# Designing a minibinder against Staphylococcus shikimate kinase

Target, Staphylococcus shikimate kinase: MKKQIQKNEPLILIGFMGTGKSTLGEYIAFHENKTFADLDKVIEETVGKSIPSIFKDHGESKFRELEGEFLCESLEKYDIISTGGGIVESTSAMNTLSNLNNIIWLDTDIEIIYNRIKNDSNRPNASNKAFDDLKRLYLSRLSRYNEIAFSRIDTNIDIDILYQNLMNILNANDQYWRA

Starting binder: SLAEFYDFIDELRDILKNGKKLSGEQREELKEFYKEYPDEFFRLLDYMYESDDYAQELFQIVIS

Structure prediction before any mutation:
């Protein structure tokens, strides 16, 4: 399916953990004077439970339903929405995302993601169970990110350059996004 | 059980949010839960990393 940027749709940031979705979303919102929501925080605040508590009390499948519900509600409230990395596992969210256009997939090498989560970029990578487990989850989601994204952006660059690149995408053809 | 795992993660999150350190027993228990539920750990970590500053500490425990 071929997507085109729609100047009046919200910006949706998708991607695996450690790619900086919320950091970039807040950065854009600040510089563009727009509103921002982290969908996972919206879910927790509205339900009144932590996500682990939702998983325990209702199961992971219920959380995936809530992702779809709150994504739809958030589209009418916010200019920029960052999503959890697992949103592509929600059938209802995927149905909604498939009909949206301004979806930017933030990505980078899994080794860079691992080092960011580990918070030790100076240690040599060694093959180990935790890296293999993380990589397995990452790989399991890639095709679904690719299916719904308008564009993929590599986040292994400075945030001000990342911001400029994203705004060039959103403002293509002299049509200014949410001006 | 998986329910016990989710309760435990939520408990650790609350401790860390209150500026407290995890005990040695809690650290070892996290490692034992991770051995049983590695996929579930990373699915929760995915949420916690973007929304919660304490995710890196939990990850460092399981790799130590």
């Amino acid at each position: 399916m071929k997507k085109q940027i729609q100047k009046n749709e919200p910006l949706i940031l998708i991607g695996f953990m450690g790619t900086g979705k919320s950091t970039l979303g807040e950065y854009i919102a600040f510089h563009e004077n727009k509103t921002f929501a982290d969908l996972d925080k919206v879910i927790e605040e509205t339900v009144g439970k932590s996500i682990p508590s939702i998983f325990k009390d209702h199961g992971e499948s219920k959380f995936r339903e809530l992702e779809g519900e709150f994504l739809c509600e958030s589209l009418e409230k916010y200019d920029i929405i960052s999503t959890g990395g697992g949103i592509v596992e929600s059938t209802s969210a995927m149905n909604t995302l498939s009909n949206l256009n301004n979806i930017i997939w933030l990505d980078t090498d899994i080794e860079i993601i691992y080092n960011r989560i580990k918070n030790d970029s100076n240690r040599p990578n060694a093959s180990n169970k935790a890296f293999d487990d993380l990589k397995r989850l990452y790989l399991s989601r890639l095709s679904r990110y690719n299916e719904i994204a308008f564009s993929r952006i590599d986040t292994n660059i400075d945030i001000d350059i990342l911001y400029q690149n994203l705004m060039n995408i959103l403002n293509a053809n002299d049509q200014y996004w949410r001006a | 059980s998986l329910a016990e795992f989710y309760d435990f993660i939520d408990e650790l999150r609350d401790i860390l949010k209150n500026g407290k350190k995890l005990s040695g027993e809690q650290r070892e228990e996290l490692k034992e839960f991770y051995k049983e539920y590695p996929d579930e750990f990373f699915r929760l970590l995915d949420y916690m990393y973007e929304s919660d500053d304490y995710a890196q500490e939990l990850f460092q425990i399981v790799i130590s």

All structures and effects described here are computational predictions of the binding interface, not measurements.

## Around target K56 and D133

The first variant was D7Q+P38R. Binder D7 had formed a salt bridge with target K56, while P38 only grazed target K129 and D133. Predicted affinity was essentially unchanged, so the starting design stayed. Q7 lost its bridge, and R38 gained one with target D133 but sat near the positive K129. These effects may have cancelled.

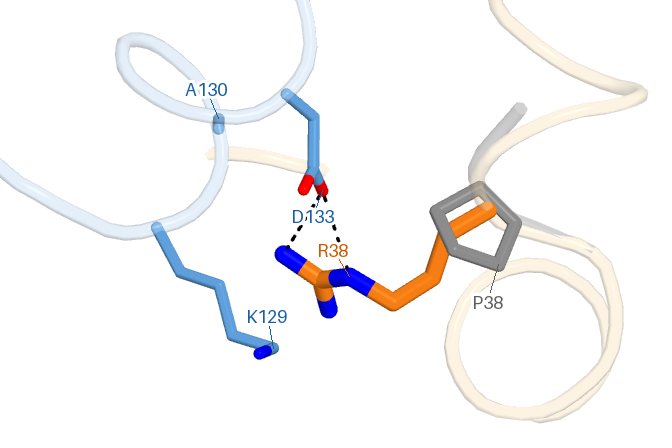
P38R beside target K129 and D133, with the old side chain gray, the new one orange and target residues blue. Only one of the repeated predictions is pictured each time, with dashes for its possible hydrogen bonds; some don't hold up in repeat predictions, and the text doesn't count them.

In Y6R+Y34A+Q60L, binder Y6 had rested against target F55 and K56, Y34 had hydrogen-bonded to target D133, and Q60 to the backbone of target K118. The result was a large predicted loss. R6 kept its neighbours, but both hydrogen bonds disappeared. Those losses, or a positive charge beside target K56, could be responsible.

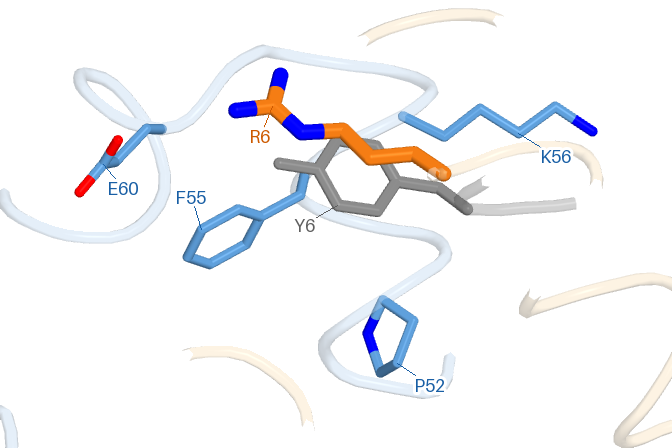
Y6R with target P52, F55, K56 and E60.

## The loop at target G18 and the pocket at R64

E50D+F59L+Q60K came next. Binder E50 had reached target K21 and the S22 backbone, F59 had lain against target Y114, I117 and K118, and Q60 had bonded to the K118 backbone. Predicted affinity increased, making this the best design so far. D50 kept the salt bridge with target K21 and bonded to the G18 backbone, L59 touched target I117, and K60 paired with target D120. A short carboxylate plausibly suits the loop's backbone NH groups, though the substitutions were not tested separately.

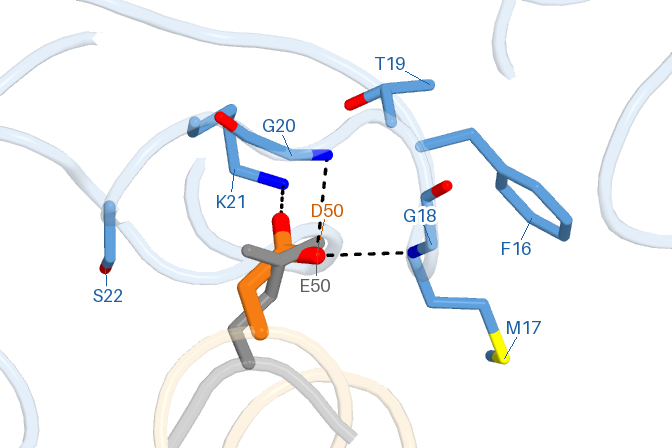
E50D along the target segment from F16 to S22.

Y47Q+I63M was built on that design. Binder Y47 had filled a pocket lined by target D40, I51, F55 and F63, hydrogen-bonding to R64, E67 and the G86 backbone. Binder I63 had touched target I117, A130 and F131 and made a backbone bond to N128. The modelled interaction got stronger, and both substitutions were carried forward. Q47 hydrogen-bonded to target D40, R64 and E67, while M63 lay among target Y114, I117, A130 and L134. An amide both donates and accepts hydrogen bonds, which may suit this pocket's mixed charges, and flexible methionine may fit the hydrophobic patch better.

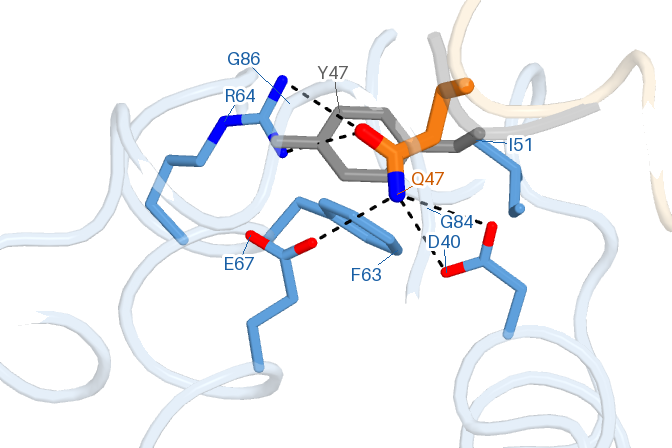
Y47Q among target D40, I51, F63, R64 and E67.

I9Y+Q47I changed binder I9, which touched target P52, and Q47, with its bonds to target D40, R64 and E67. It was computed to be unfavorable relative to the best design so far. Y9 still touched target P52, and I47 met target I51, F55, F63 and R64 without hydrogen bonding. Leaving the pocket's charges without a partner is a likely cost.

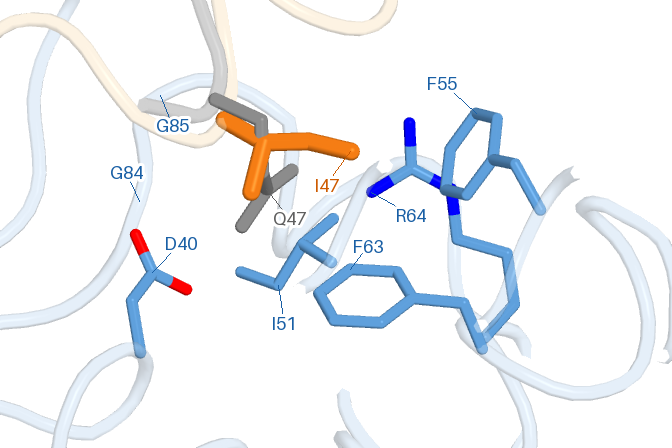
Q47I among target D40, I51, F55, F63 and R64.

## Target M17 and its neighbours

Before D10Y+D46E+M63K, binder D10 had hydrogen-bonded to target S50 and S53, D46 had engaged the target's M17 backbone and R141, and M63 had occupied the hydrophobic patch. Predicted affinity decreased sharply. E46 kept both polar interactions, but Y10 lost the serine bonds and K63 retained only target Y114. Binder A3, Y6 and I9 also lost contacts, so a loosened first helix and a charge at the hydrophobic patch are both suspects.

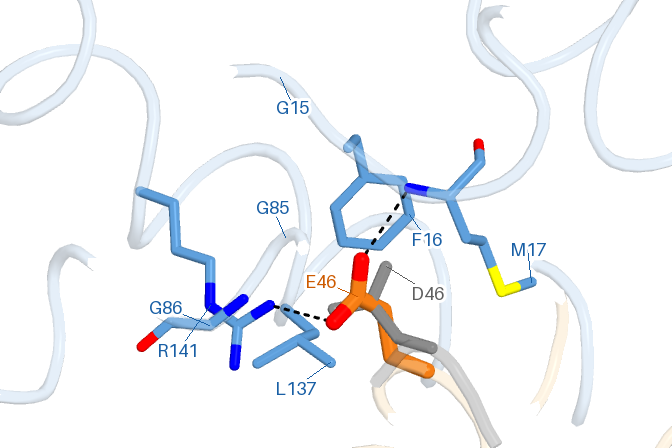
D46E near target F16, M17, G85 and R141.

F8A+Y49F paired binder F8, which had no consistent target contact, with Y49, which lay against target M17, G18 and I117. The prediction showed no real change, and neither was kept. F49 made the same contacts, suggesting that the ring matters more than the hydroxyl.

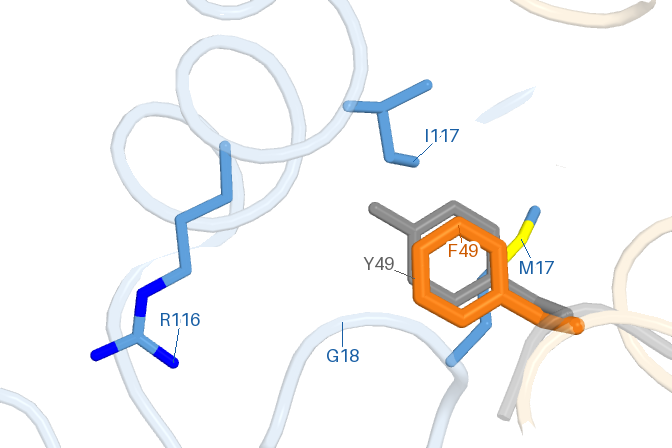
Y49F against target M17, G18 and I117.

## The charged pocket and the helix bearing target L134

Q47R+K60M replaced the binder glutamine bonded to target D40, R64 and E67, along with K60, which by then only brushed target I117, K118 and N119. The modelled interaction got weaker. M60 touched target I117 and D120. R47 formed a salt bridge with target E67, but lost D40 and came close to the positive R64. Repulsion there may have outweighed the new bridge.

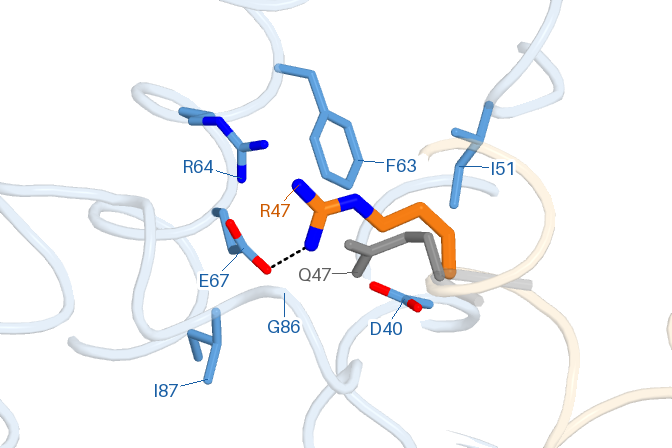
Q47R among target D40, F63, R64 and E67.

In F42T+L59Y, binder F42 had covered target A130, D133 and L134, and L59 had touched target I117. Predicted affinity stayed about level, so the variant was set aside. T42 contacted target L134 and L137, while Y59 reached target M17, I117 and L134. The larger residue may have made up for the smaller one on this shared surface.

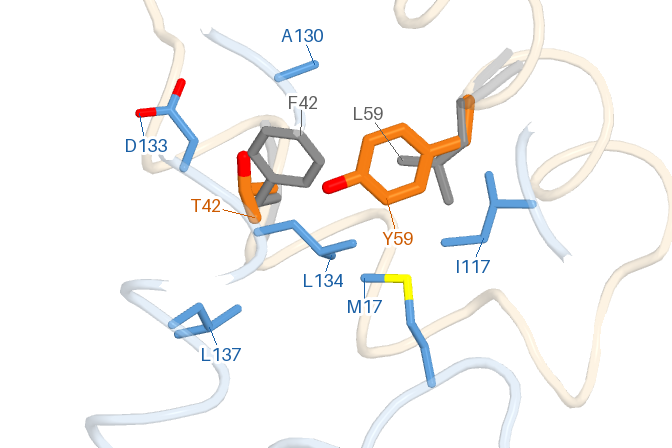
F42T and L59Y near target M17, I117, L134 and L137.

F42L+R43N altered the same phenylalanine and binder R43, which had formed salt bridges with target E60 and E89 while sitting near the positive R64 and R141. This gave a predicted gain and became the best design so far. L42 kept target D133 and L134, and N43 hydrogen-bonded to target E60 and R141. Binder D46, Q47 and D50 also gained bonds to the target backbone at G85, G86 and K21, respectively. A small neutral amide may sit more comfortably among opposing charges and let the helix settle, although L42 could share the credit.

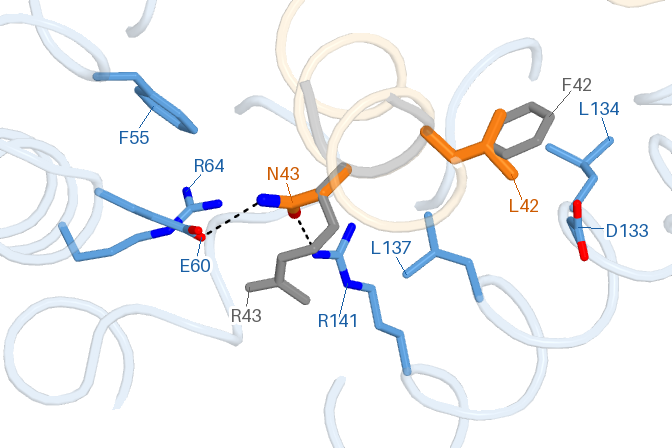
R43N and F42L with target E60, R64, D133, L134 and R141.

## The rim and the contacts of the binder's third helix

I9L+P38A+Y49F involved two marginal binder contacts, I9 near target P52 and P38 near target K129 and D133, plus Y49 against target M17, G18 and I117. Predicted affinity decreased. L9 lost touch with the target, A38 remained marginal, and F49 kept the tyrosine's neighbours. Elsewhere, binder S51 lost its backbone bond to target K41, and K60 left target K118. Since Y49F had appeared in a neutral variant, the other substitutions may be responsible, but the contacts offer no clear explanation.

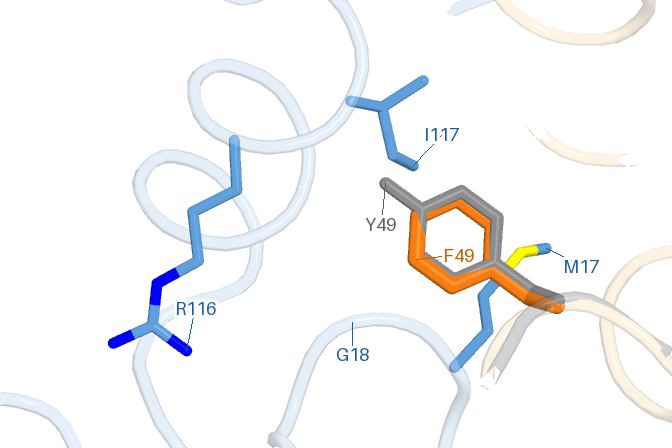
Y49F with target M17, G18, R116 and I117.

With N43L+Y49S, the binder exchanged the amide bonded to target E60 and R141 and the ring lying on target M17, G18 and I117. The pair was computed to be unfavorable. L43 touched target F55 and E60 without hydrogen bonds, and S49 scarcely reached target M17. Either the lost polar pairing or the uncovered hydrophobic surface could account for it.

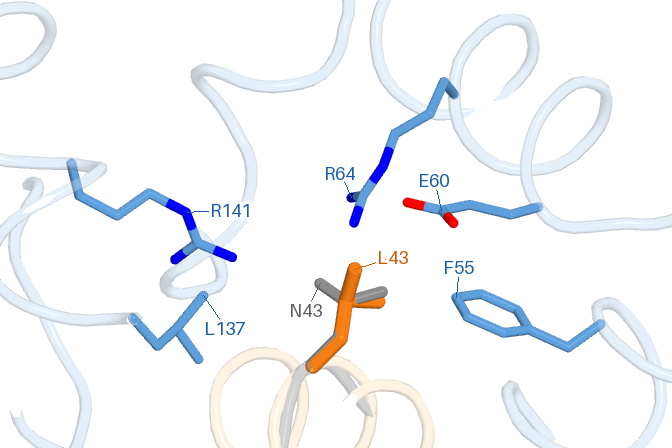
N43L near target F55, E60, R64 and R141.

D7A+I9R+S51A changed binder D7, salt-bridged to target K56, I9 at the edge of target P52, and S51, whose backbone bonded to target K41. The modelled interaction got much weaker. All three new residues touched those same partners, but the bridge and the backbone bond were gone, and binder D50 traded its bonds to the target's G18 and K21 backbone for one to S22. The D7 bridge had been lost earlier without a net penalty, which points tentatively to the other changes.

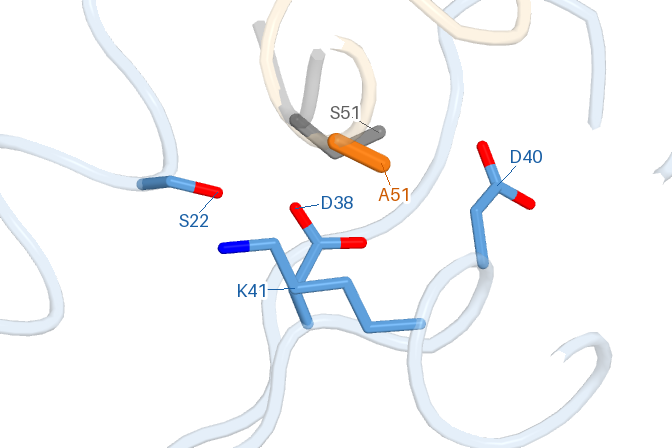
S51A near target S22, D38, D40 and K41.

## The polar centre and its flanks

In R13H+Q47M, binder R13 had only skimmed target E44, S50 and P52, whereas Q47 had bonded to target D40, R64, E67 and the G86 backbone. A large predicted loss followed. H13 made no lasting contact, and M47 touched only target I51 and F63. Binder D46, D50 and S51 each lost a backbone interaction too. Methionine is close to glutamine in size, so the missing amide is the likeliest cause, though it was not isolated.

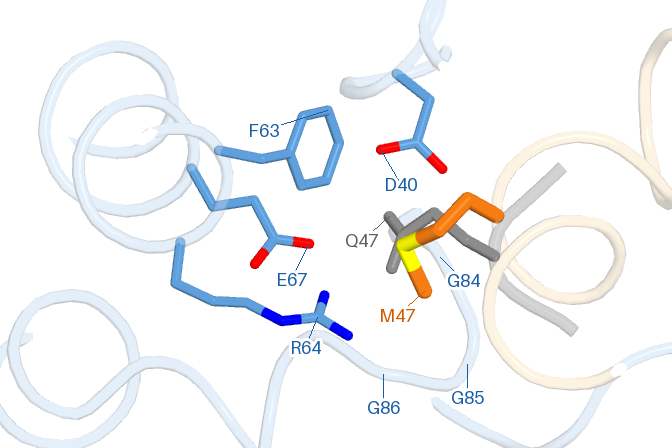
Q47M among target D40, F63, R64, E67 and G86.

N43K+D46E lengthened binder N43, bonded to target E60 and R141, and D46, which held target R141 and the M17 and G85 backbone. Predicted affinity hardly moved, and the best design so far stood. K43 formed salt bridges with target E60 and E89, and E46 retained target M17 and R141, while binder Q47 and D50 each lost a bond to the target backbone. Gains and losses may have balanced. A positive charge at 43 could thus be accommodated, and D46E alone probably did not explain the earlier sharp drop.

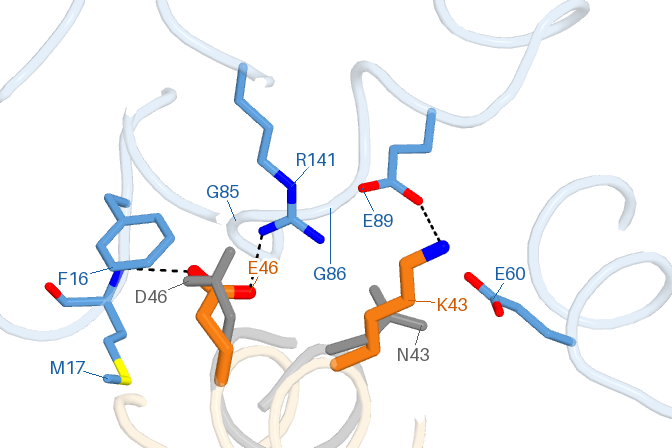
D46E and N43K near target M17, E60, E89 and R141.

D7Y+L42F+K60L acted on binder D7, paired with target K56, L42 against target D133 and L134, and K60 against target K118. It was computed to be roughly neutral and was not adopted. Y7 touched target K56 without a salt bridge, F42 regained target A130, and L60 stayed on target K118. Restoring phenylalanine without a net cost hints that N43 drove the earlier gain, although the accompanying substitutions leave that uncertain.

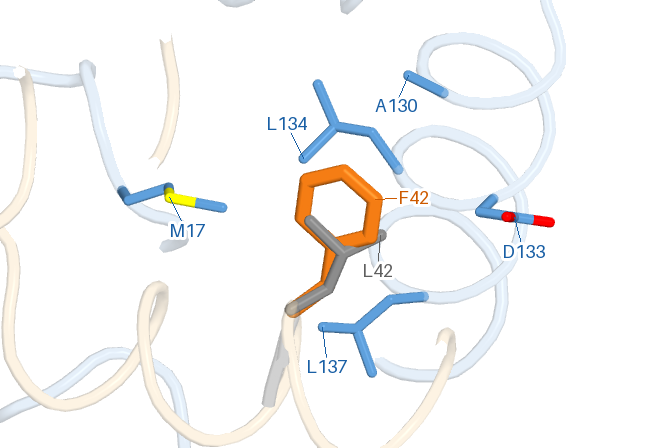
L42F near target A130, D133, L134 and L137.

## What this target wants from a binder

The best design overall carried F42L+R43N+Y47Q+E50D+F59L+Q60K+I63M. Its interface was confidently modelled, and its predicted affinity was far higher than the starting design's.

Final binder: SLAEFYDFIDELRDILKNGKKLSGEQREELKEFYKEYPDEFLNLLDQMYDSDDYAQELLKIVMS

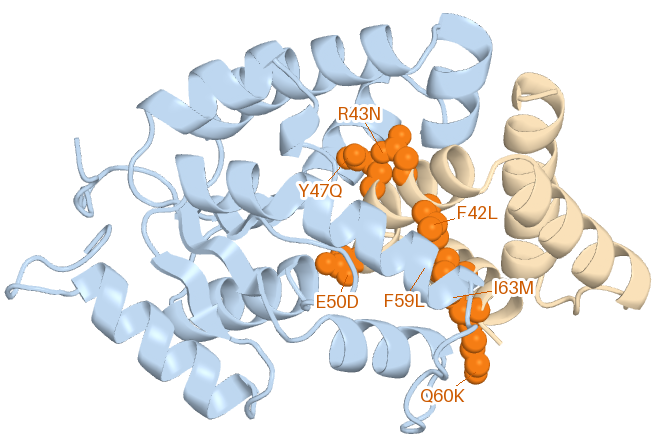
The final complex, with the target pale blue, the binder pale orange and side chains that differ from the start as orange spheres.

The predictions favor a polar centre on the binder's third helix. The clearest preference is glutamine at 47, facing target D40, R64 and E67. Around it, they favor an acid at 46 for target R141 and the M17 backbone, aspartate at 50 for target G18 and K21, and asparagine at 43 between target E60 and R141, with lysine tolerated alongside E46.

On the flanks, they favor an aromatic ring at binder position 49 over target M17 and I117, leucine or phenylalanine at 42 against target L134, and hydrophobic L59 and M63 near target I117. Binder Y6 and L44 cover target P52 and F55, while D10 and Y34 supply hydrogen bonds to the target's serines and D133. Binder positions 7 and 60 appear more permissive.

Because substitutions came in groups, the cautions are inferences. The predictions argue against aliphatic or positive side chains at binder position 47, lysine at 63, a small residue at 49, and stripping the hydrogen bonds from 10, 34 or 43.